Scientist: The target is the chaperone NapD from Alphaproteobacteria: MAENALWHVSSAVIVTRPEHTQAIVPRIEDIEGVEIHGHDHGKIVVVIEGPTTGALGSALTSISLLDGVLAANMVFEQVTEEKHAEEPIPDTA

The starting nanobody is: QVQLQESGGGLVQAGGSLRLSCAVSGITSSIAMVYWYRQAPGKQRELVAIILEDGTPFYADSAKGRFTISRDNTKNTVYLQMDNLKPEDTAVYYCNAIVDRRQYWGQGTQVTVSS

Computed backbone of the complex, before any changes:
Amino acid sequence: MAENALWHVSSAVIVTRPEHTQAIVPRIEDIEGVEIHGHDHGKIVVVIEGPTTGALGSALTSISLLDGVLAANMVFEQVTEEKHAEEPIPDTA
Amino acid sequence: QVQLQESGGGLVQAGGSLRLSCAVSGITSSIAMVYWYRQAPGKQRELVAIILEDGTPFYADSAKGRFTISRDNTKNTVYLQMDNLKPEDTAVYYCNAIVDRRQYWGQGTQVTVSS
């Protein structure tokens, strides 16, 4: 019985070679379910969301394989009923 | 238990400055990331700034050039320095701290900018 639709959200910090950050940004933007919240030399903050934990994992793996990506570090993960918002926000109930 | 306290809000004239603080207590791990958000009455919450564990900052377009986020790891406190404040900056400001893969929120601090 899978009656409740779950929505998975994770935030990650992507560590890149500083000279590669700008080239990596558009490649990340092409990945379904990923939003960039900030980027500077060597760091990109993303939020990844999707219908399953596997979708989040696949997106993170795709990012980690991009040329110039040194690490993709998940910062938090959250599961909610139905998609509520695209970013980490207070629970206002 | 983990507690998060925002402070530093208040009433200020346009063009003025305020420094908000987000102090986190009751933790044994470092703060991985802090988001500052704001929400004005009748509007959706919006991102203002982010600071990473190593101090790397990011800013929303509305904040660039006017706001500065910083952190003091010895006090487990993150600051948002807000300069050249405008009436449209009026909002309740919230910090969201991520520690040990969990999110923590404060109750918010009111910033009111008069024209």

Where do they meet?

Colleague: Mostly on the target's strands. The binder's CDR1 and CDR2 loops cover the region from target His37 to Val45, while CDR3 lies against Val75 and Phe76. Numbering is sequential along each chain, not by an antibody scheme. Every structure and change in binding here is computed, not measured.

Scientist: The first step is I98F+R101F. Ile98 touches target Val75 and Phe76, and Arg101 touches Val75. What happens?

Colleague: The pair is predicted to bind more tightly and becomes the incumbent, the design that further swaps build on. Phe98 meets target Phe76 and Ile89, and Phe101 covers Met74 and Val75. Binder Ala32 replaces Met33 against Val75. Aromatic rings probably suit this greasy patch, though neither swap can be credited alone.

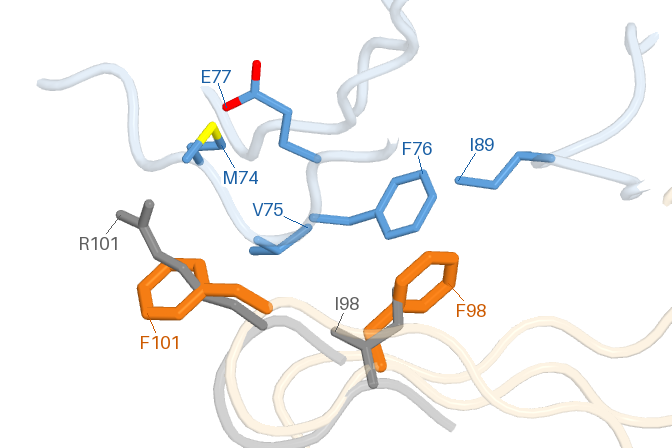
I98F+R101F by target Met74, Val75, Phe76 and Ile89, with old side chains gray, new ones orange and target residues blue. Throughout, dashed lines are the polar contacts of just the one model drawn; the text follows the consensus of the predictions, so the two can differ.

Scientist: What about F58M? In CDR2, Phe58 lies against target Gly38, His39, Asp40, Lys43 and Val45.

Colleague: Binding is more likely, by the model, so Met58 stays. It keeps those neighbors except Asp40, and binder Thr56 gains target His41. Binder Tyr37 and Arg45 lose target Pro90, and binder Leu52 loses Val45. A flexible chain may follow the strand's surface better than a rigid ring.

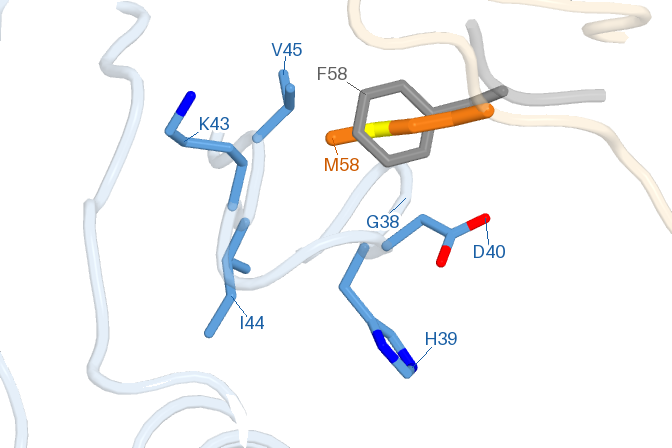
F58M beside target Gly38, His39, Lys43 and Val45.

Scientist: And V99I, where Val99 in CDR3 has no lasting contact with the target?

Colleague: It is predicted to bind about as tightly, and the incumbent stands. Ile99 finds no steady partner either, so the extra carbon probably has nothing to bury against.

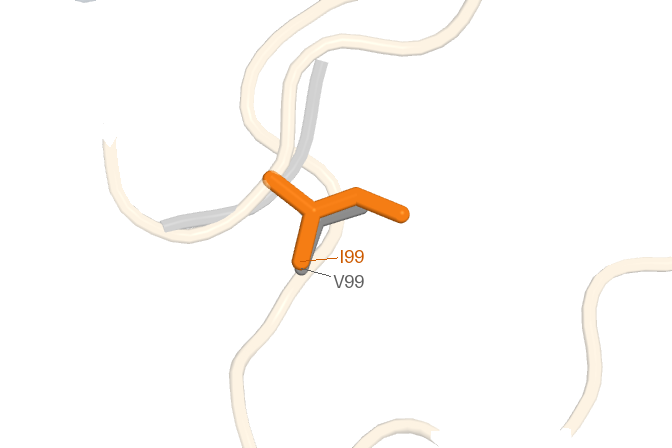
V99I, with no target residue close enough to draw.

Scientist: Tyr35 rests against target His37 and hydrogen-bonds to it. What does Y35N do?

Colleague: It makes binding far less likely, by the model, and Tyr35 stays. The variant cannot be placed reliably on the target. Asparagine can hydrogen-bond, but it is probably too short here, and it has no ring to lay against the histidine.

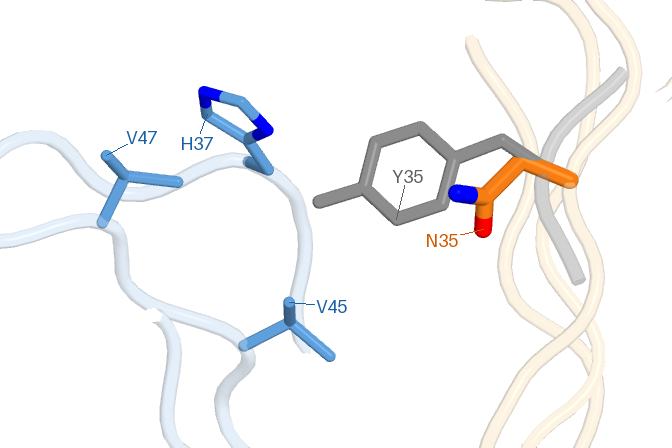
Y35N overlaid on the earlier pose, near target His37, Val45 and Val47.

Scientist: Take A32M+I50F+L52Y+M58Y. On the target, Ala32 touches Val75, Ile50 touches His37 and Val45, and Leu52 touches Val13 and Lys43. Met58 lies against Gly38, His39, Lys43 and Val45.

Colleague: That design is predicted to bind much more weakly and is dropped, with no dependable binding position. Every swap adds bulk, so crowding is plausible, but no single one can be blamed.

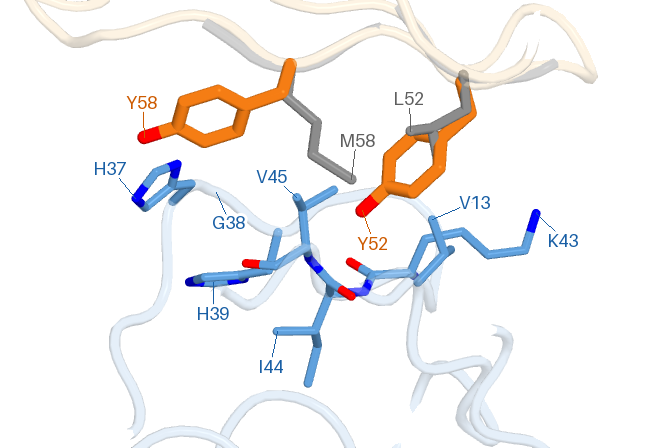
M58Y and L52Y overlaid on the earlier pose, near target Val13, His39 and Lys43.

Scientist: Arg102 only grazes target Phe76. How does R102M fare?

Colleague: It is about as likely to bind, by the model, and is not kept. Met102 also just brushes Phe76, which suggests that charge matters little at this fringe.

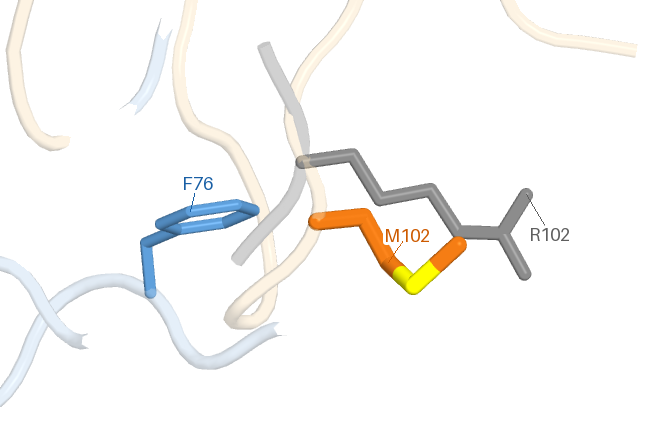
R102M beside target Phe76.

Scientist: What of M58Y+F101M? Met58 sits by target Gly38, His39, Lys43 and Val45, and Phe101 covers Met74 and Val75.

Colleague: Predicted binding is far weaker, so the incumbent holds. No trustworthy complex emerges. Tyrosine may fit poorly at 58, or methionine may cover less of the patch at 101, and this step cannot separate the two.

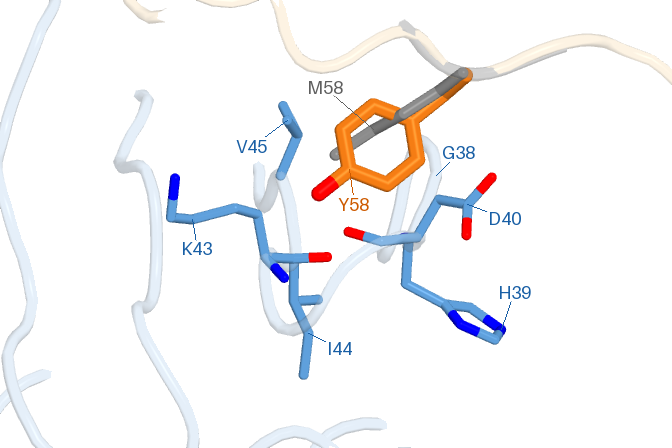
M58Y overlaid on the earlier pose, near target Gly38, His39, Lys43 and Val45.

Scientist: Gln103 leans on target Phe76. What comes of Q103F?

Colleague: The variant is much less likely to bind, by the model, and Gln103 remains. Its placement is too uncertain to read contacts from. A ring might seem a natural partner for Phe76, but target Gln78 is also close, and this spot may need a slimmer, polar chain.

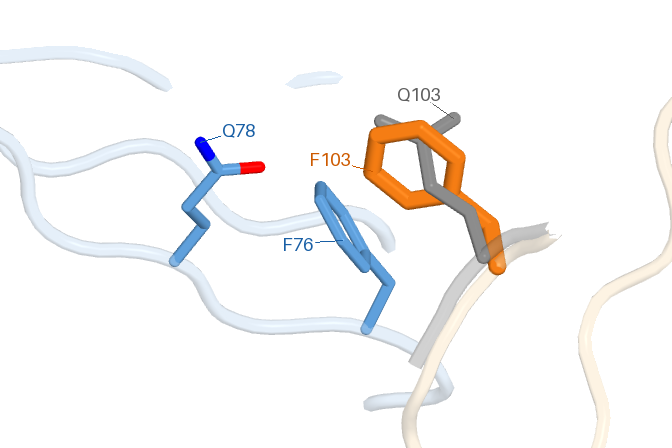
Q103F overlaid on the earlier pose, near target Phe76 and Gln78.

Scientist: Consider S30P+P57G+M58I+F98I. Ser30 has no steady partner, Pro57 skims target Asp40 and His41, Met58 spans Gly38, His39, Lys43 and Val45, and Phe98 touches Phe76.

Colleague: It is predicted to bind far more weakly and is set aside. Pro30 stays free, Gly57 skims only Asp40, and Ile98 touches Val75 and Phe76. Ile58 loses target Lys43 and Val45, while binder Ala32 and Thr56 lose Val75 and His41, respectively. Shorter reach at 58 and a looser backbone at 57 could both contribute.

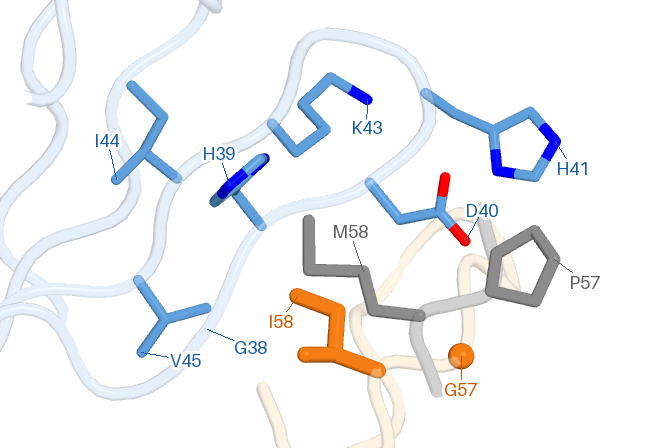
M58I and P57G near target Asp40, His41, Lys43 and Val45.

Scientist: And S30P alone, at that unengaged CDR1 serine?

Colleague: Predicted binding is essentially unchanged, as is the incumbent. Pro30 makes no lasting contact, and the loop seems to tolerate it, so the previous loss probably comes from the other swaps.

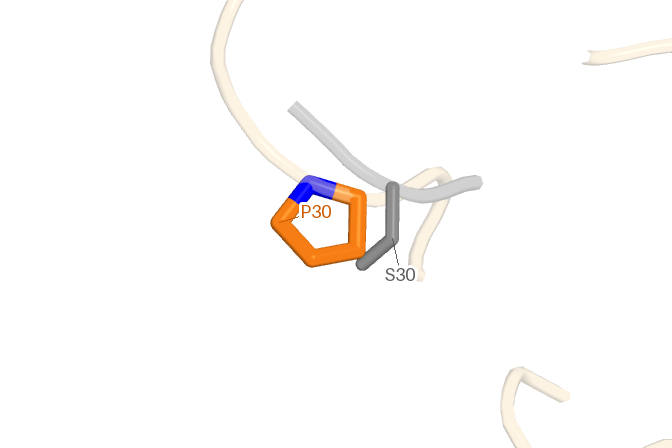
S30P, with no target residue close enough to draw.

Scientist: How about M58Q+F98I+F101L+Q103N? Met58 touches target Gly38, His39, Lys43 and Val45. Phe98 and Gln103 share target Phe76, and Phe101 covers Met74 and Val75.

Colleague: By the model, this one is far less likely to bind, and it is discarded. It settles into no clear arrangement. Losing both CDR3 phenylalanines while making 58 polar may weaken hydrophobic packing on both sides of the site.

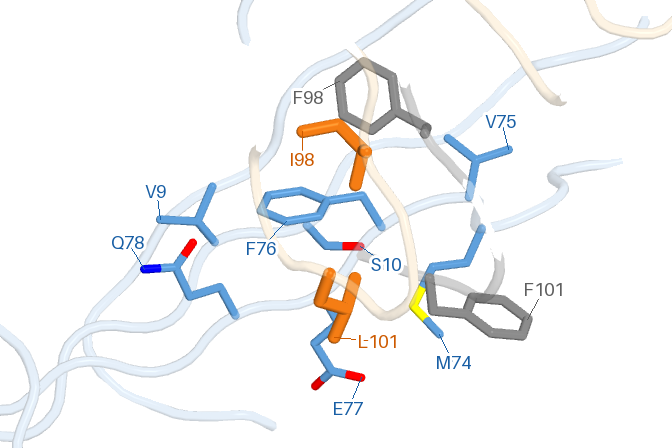
F101L and F98I overlaid on the earlier pose, near target Met74, Val75 and Phe76.

Scientist: Take S30P+T56I+F98Y+V99I. Thr56 touches target His41 and Phe98 touches Phe76, while Ser30 and Val99 have no steady partners.

Colleague: The combination is predicted to bind more tightly and becomes the incumbent. Ile56 reaches target Asp40 as well as His41, Tyr98 keeps Phe76, and Pro30 and Ile99 remain unengaged. Those last two swaps are neutral alone, so the gain probably comes from broader packing at 56, the hydroxyl at 98, or both.

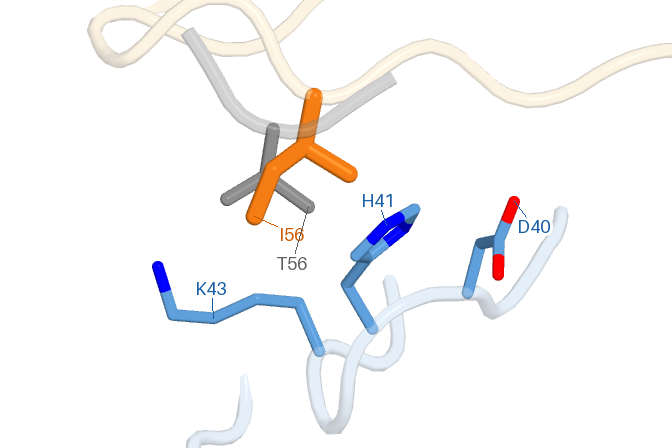
T56I beside target Asp40, His41 and Lys43.

Scientist: Met33 now rests on target Val45, and Tyr98 on Phe76. What does M33L+Y98R do?

Colleague: It is predicted to bind much more weakly, and neither swap is kept. Leu33 loses Val45 and only brushes target Val13 and Val75. Arg98 keeps Phe76 and hydrogen-bonds to target Ser11. That bond apparently cannot offset lost packing at 33, a charge beside a greasy patch, or both.

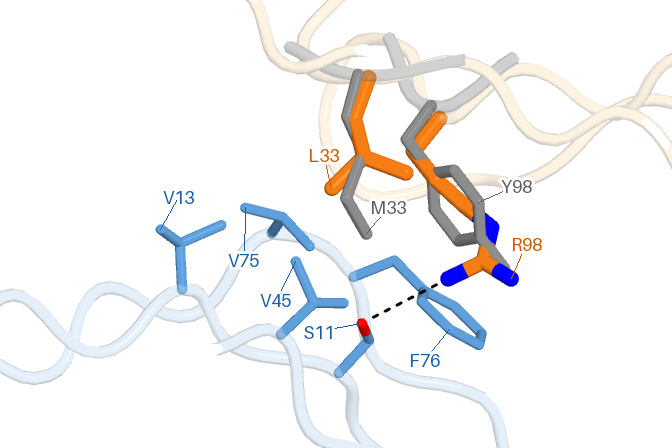
M33L+Y98R near target Ser11, Val13, Val45 and Phe76.

Scientist: And Y35P+I56L+F101V+R102T? Tyr35 bonds to target His37, Ile56 touches Asp40 and His41, Phe101 covers Met74 and Val75, and Arg102 grazes Val75 and Phe76.

Colleague: Binding becomes far less likely, by the model, so the incumbent stays. There is no reliable structure to inspect. Given Y35N, losing the tyrosine may be enough, and proline could also distort the binder's strand.

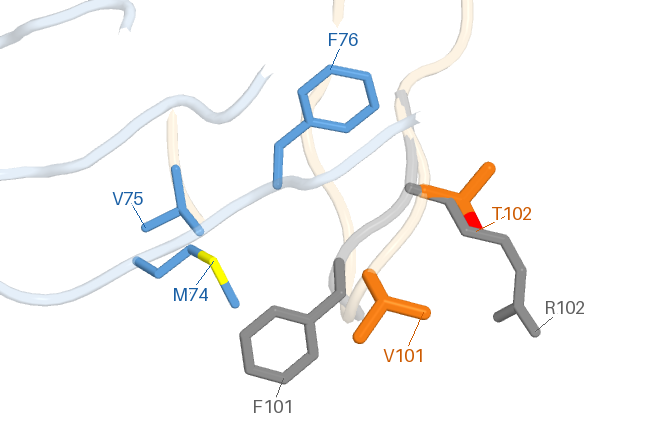
F101V and R102T overlaid on the earlier pose, near target Met74, Val75 and Phe76.

Scientist: Ile50 bridges target His37 and Val45, and Gln103 touches Phe76. What about I50A+Q103K?

Colleague: The pair is predicted to bind far more weakly and is left behind, its position on the target unresolved. Alanine may leave a hollow over His37 and Val45, or lysine may sit poorly beside Phe76.

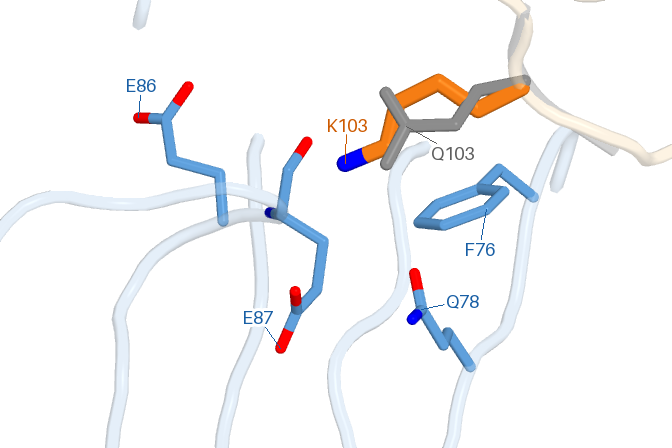
Q103K overlaid on the earlier pose, near target Phe76, Gln78, Glu86 and Glu87.

Scientist: Consider I50A+M58V+Y98S+F101Y. Ile50 and Met58 together cover target His37 to His39, Lys43 and Val45, while Tyr98 and Phe101 cover Met74 to Phe76.

Colleague: It is much less likely to bind, by the model, and is not carried forward. No convincing complex forms. Shrinking 50, 58 and 98 presumably strips away packing surface, and the effect of Tyr101 cannot be separated out.

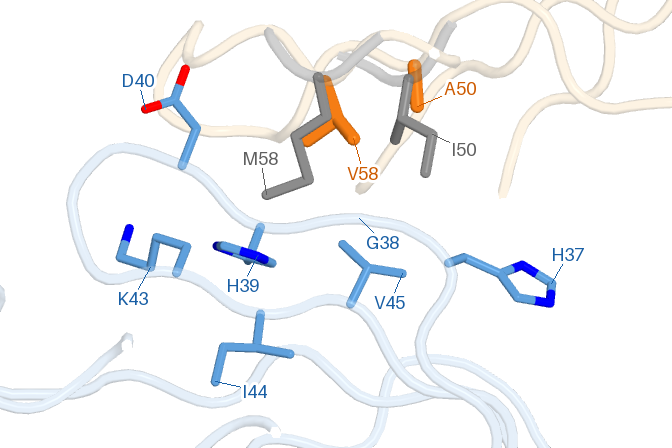
M58V and I50A overlaid on the earlier pose, near target His37, His39, Lys43 and Val45.

Scientist: Ile56 lies against target Asp40 and His41. How does I56V compare?

Colleague: It is predicted to bind about equally well, so Ile56 stays. Val56 touches the same residues, suggesting that the smaller branched chain is enough.

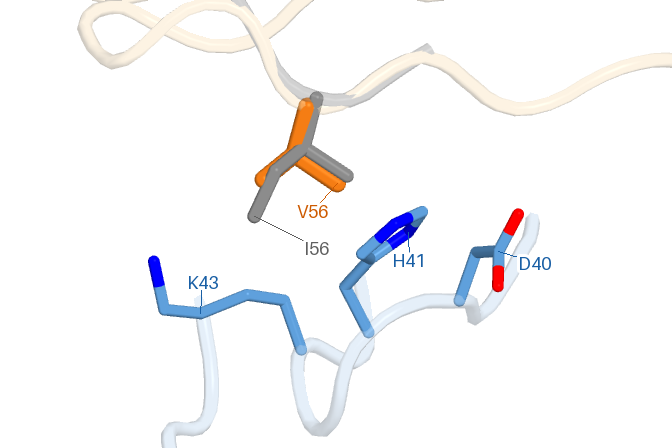
I56V beside target Asp40, His41 and Lys43.

Scientist: What of M33V+I50W+D54W+Y98I? Met33 touches target Val45, Ile50 touches His37 and Val45, Asp54 forms a salt bridge with Lys43, and Tyr98 meets Phe76.

Colleague: By the model, it is far less likely to bind, and the incumbent holds. Where it would sit is unclear. Tryptophan cannot keep the salt bridge, and such large rings may crowd CDR2, though the other swaps could share the blame.

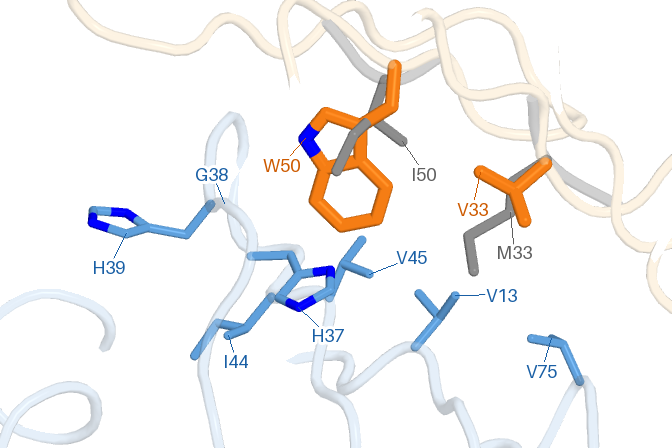
I50W and M33V overlaid on the earlier pose, near target Val13, His37, Val45 and Val75.

Scientist: Which design comes out best overall?

Colleague: The one carrying S30P+T56I+F58M+I98Y+V99I+R101F, predicted to bind far more tightly than the start, with a confidently modelled interface: QVQLQESGGGLVQAGGSLRLSCAVSGITSPIAMVYWYRQAPGKQRELVAIILEDGIPMYADSAKGRFTISRDNTKNTVYLQMDNLKPEDTAVYYCNAYIDFRQYWGQGTQVTVSS

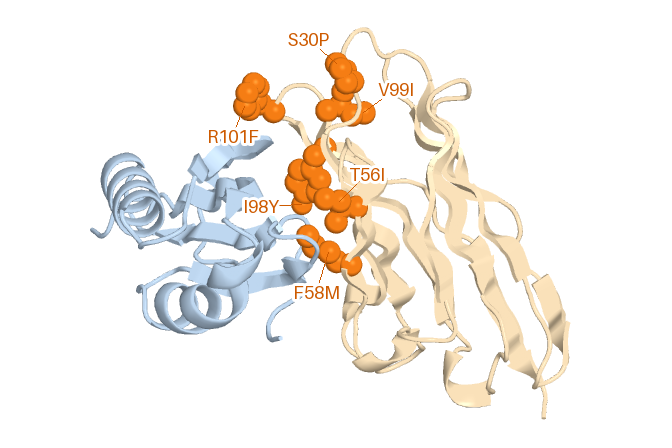
The final complex, with the target pale blue, the binder pale orange and side chains that differ from the start as orange spheres.

Scientist: So what does this target want from a binder?

Colleague: The predictions favor aromatic rings at binder positions 98 and 101 over target Met74 to Phe76, and flexible methionine at 58 reaching Lys43 and Val45. They also favor Tyr35 against target His37 and Gln103 beside Phe76, each supported by a single swap. Isoleucine or valine serves at 56. Keeping hydrophobic Met33, Ile50 and Leu52, and the salt bridge from Asp54 to target Lys43, also looks favorable, though that evidence comes from combined swaps.

Binder positions 30, 99 and 102 tolerate the swaps tried. The predictions argue against shortening 35, putting phenylalanine at 103, adding bulk across CDR2, or trimming several packing side chains at once.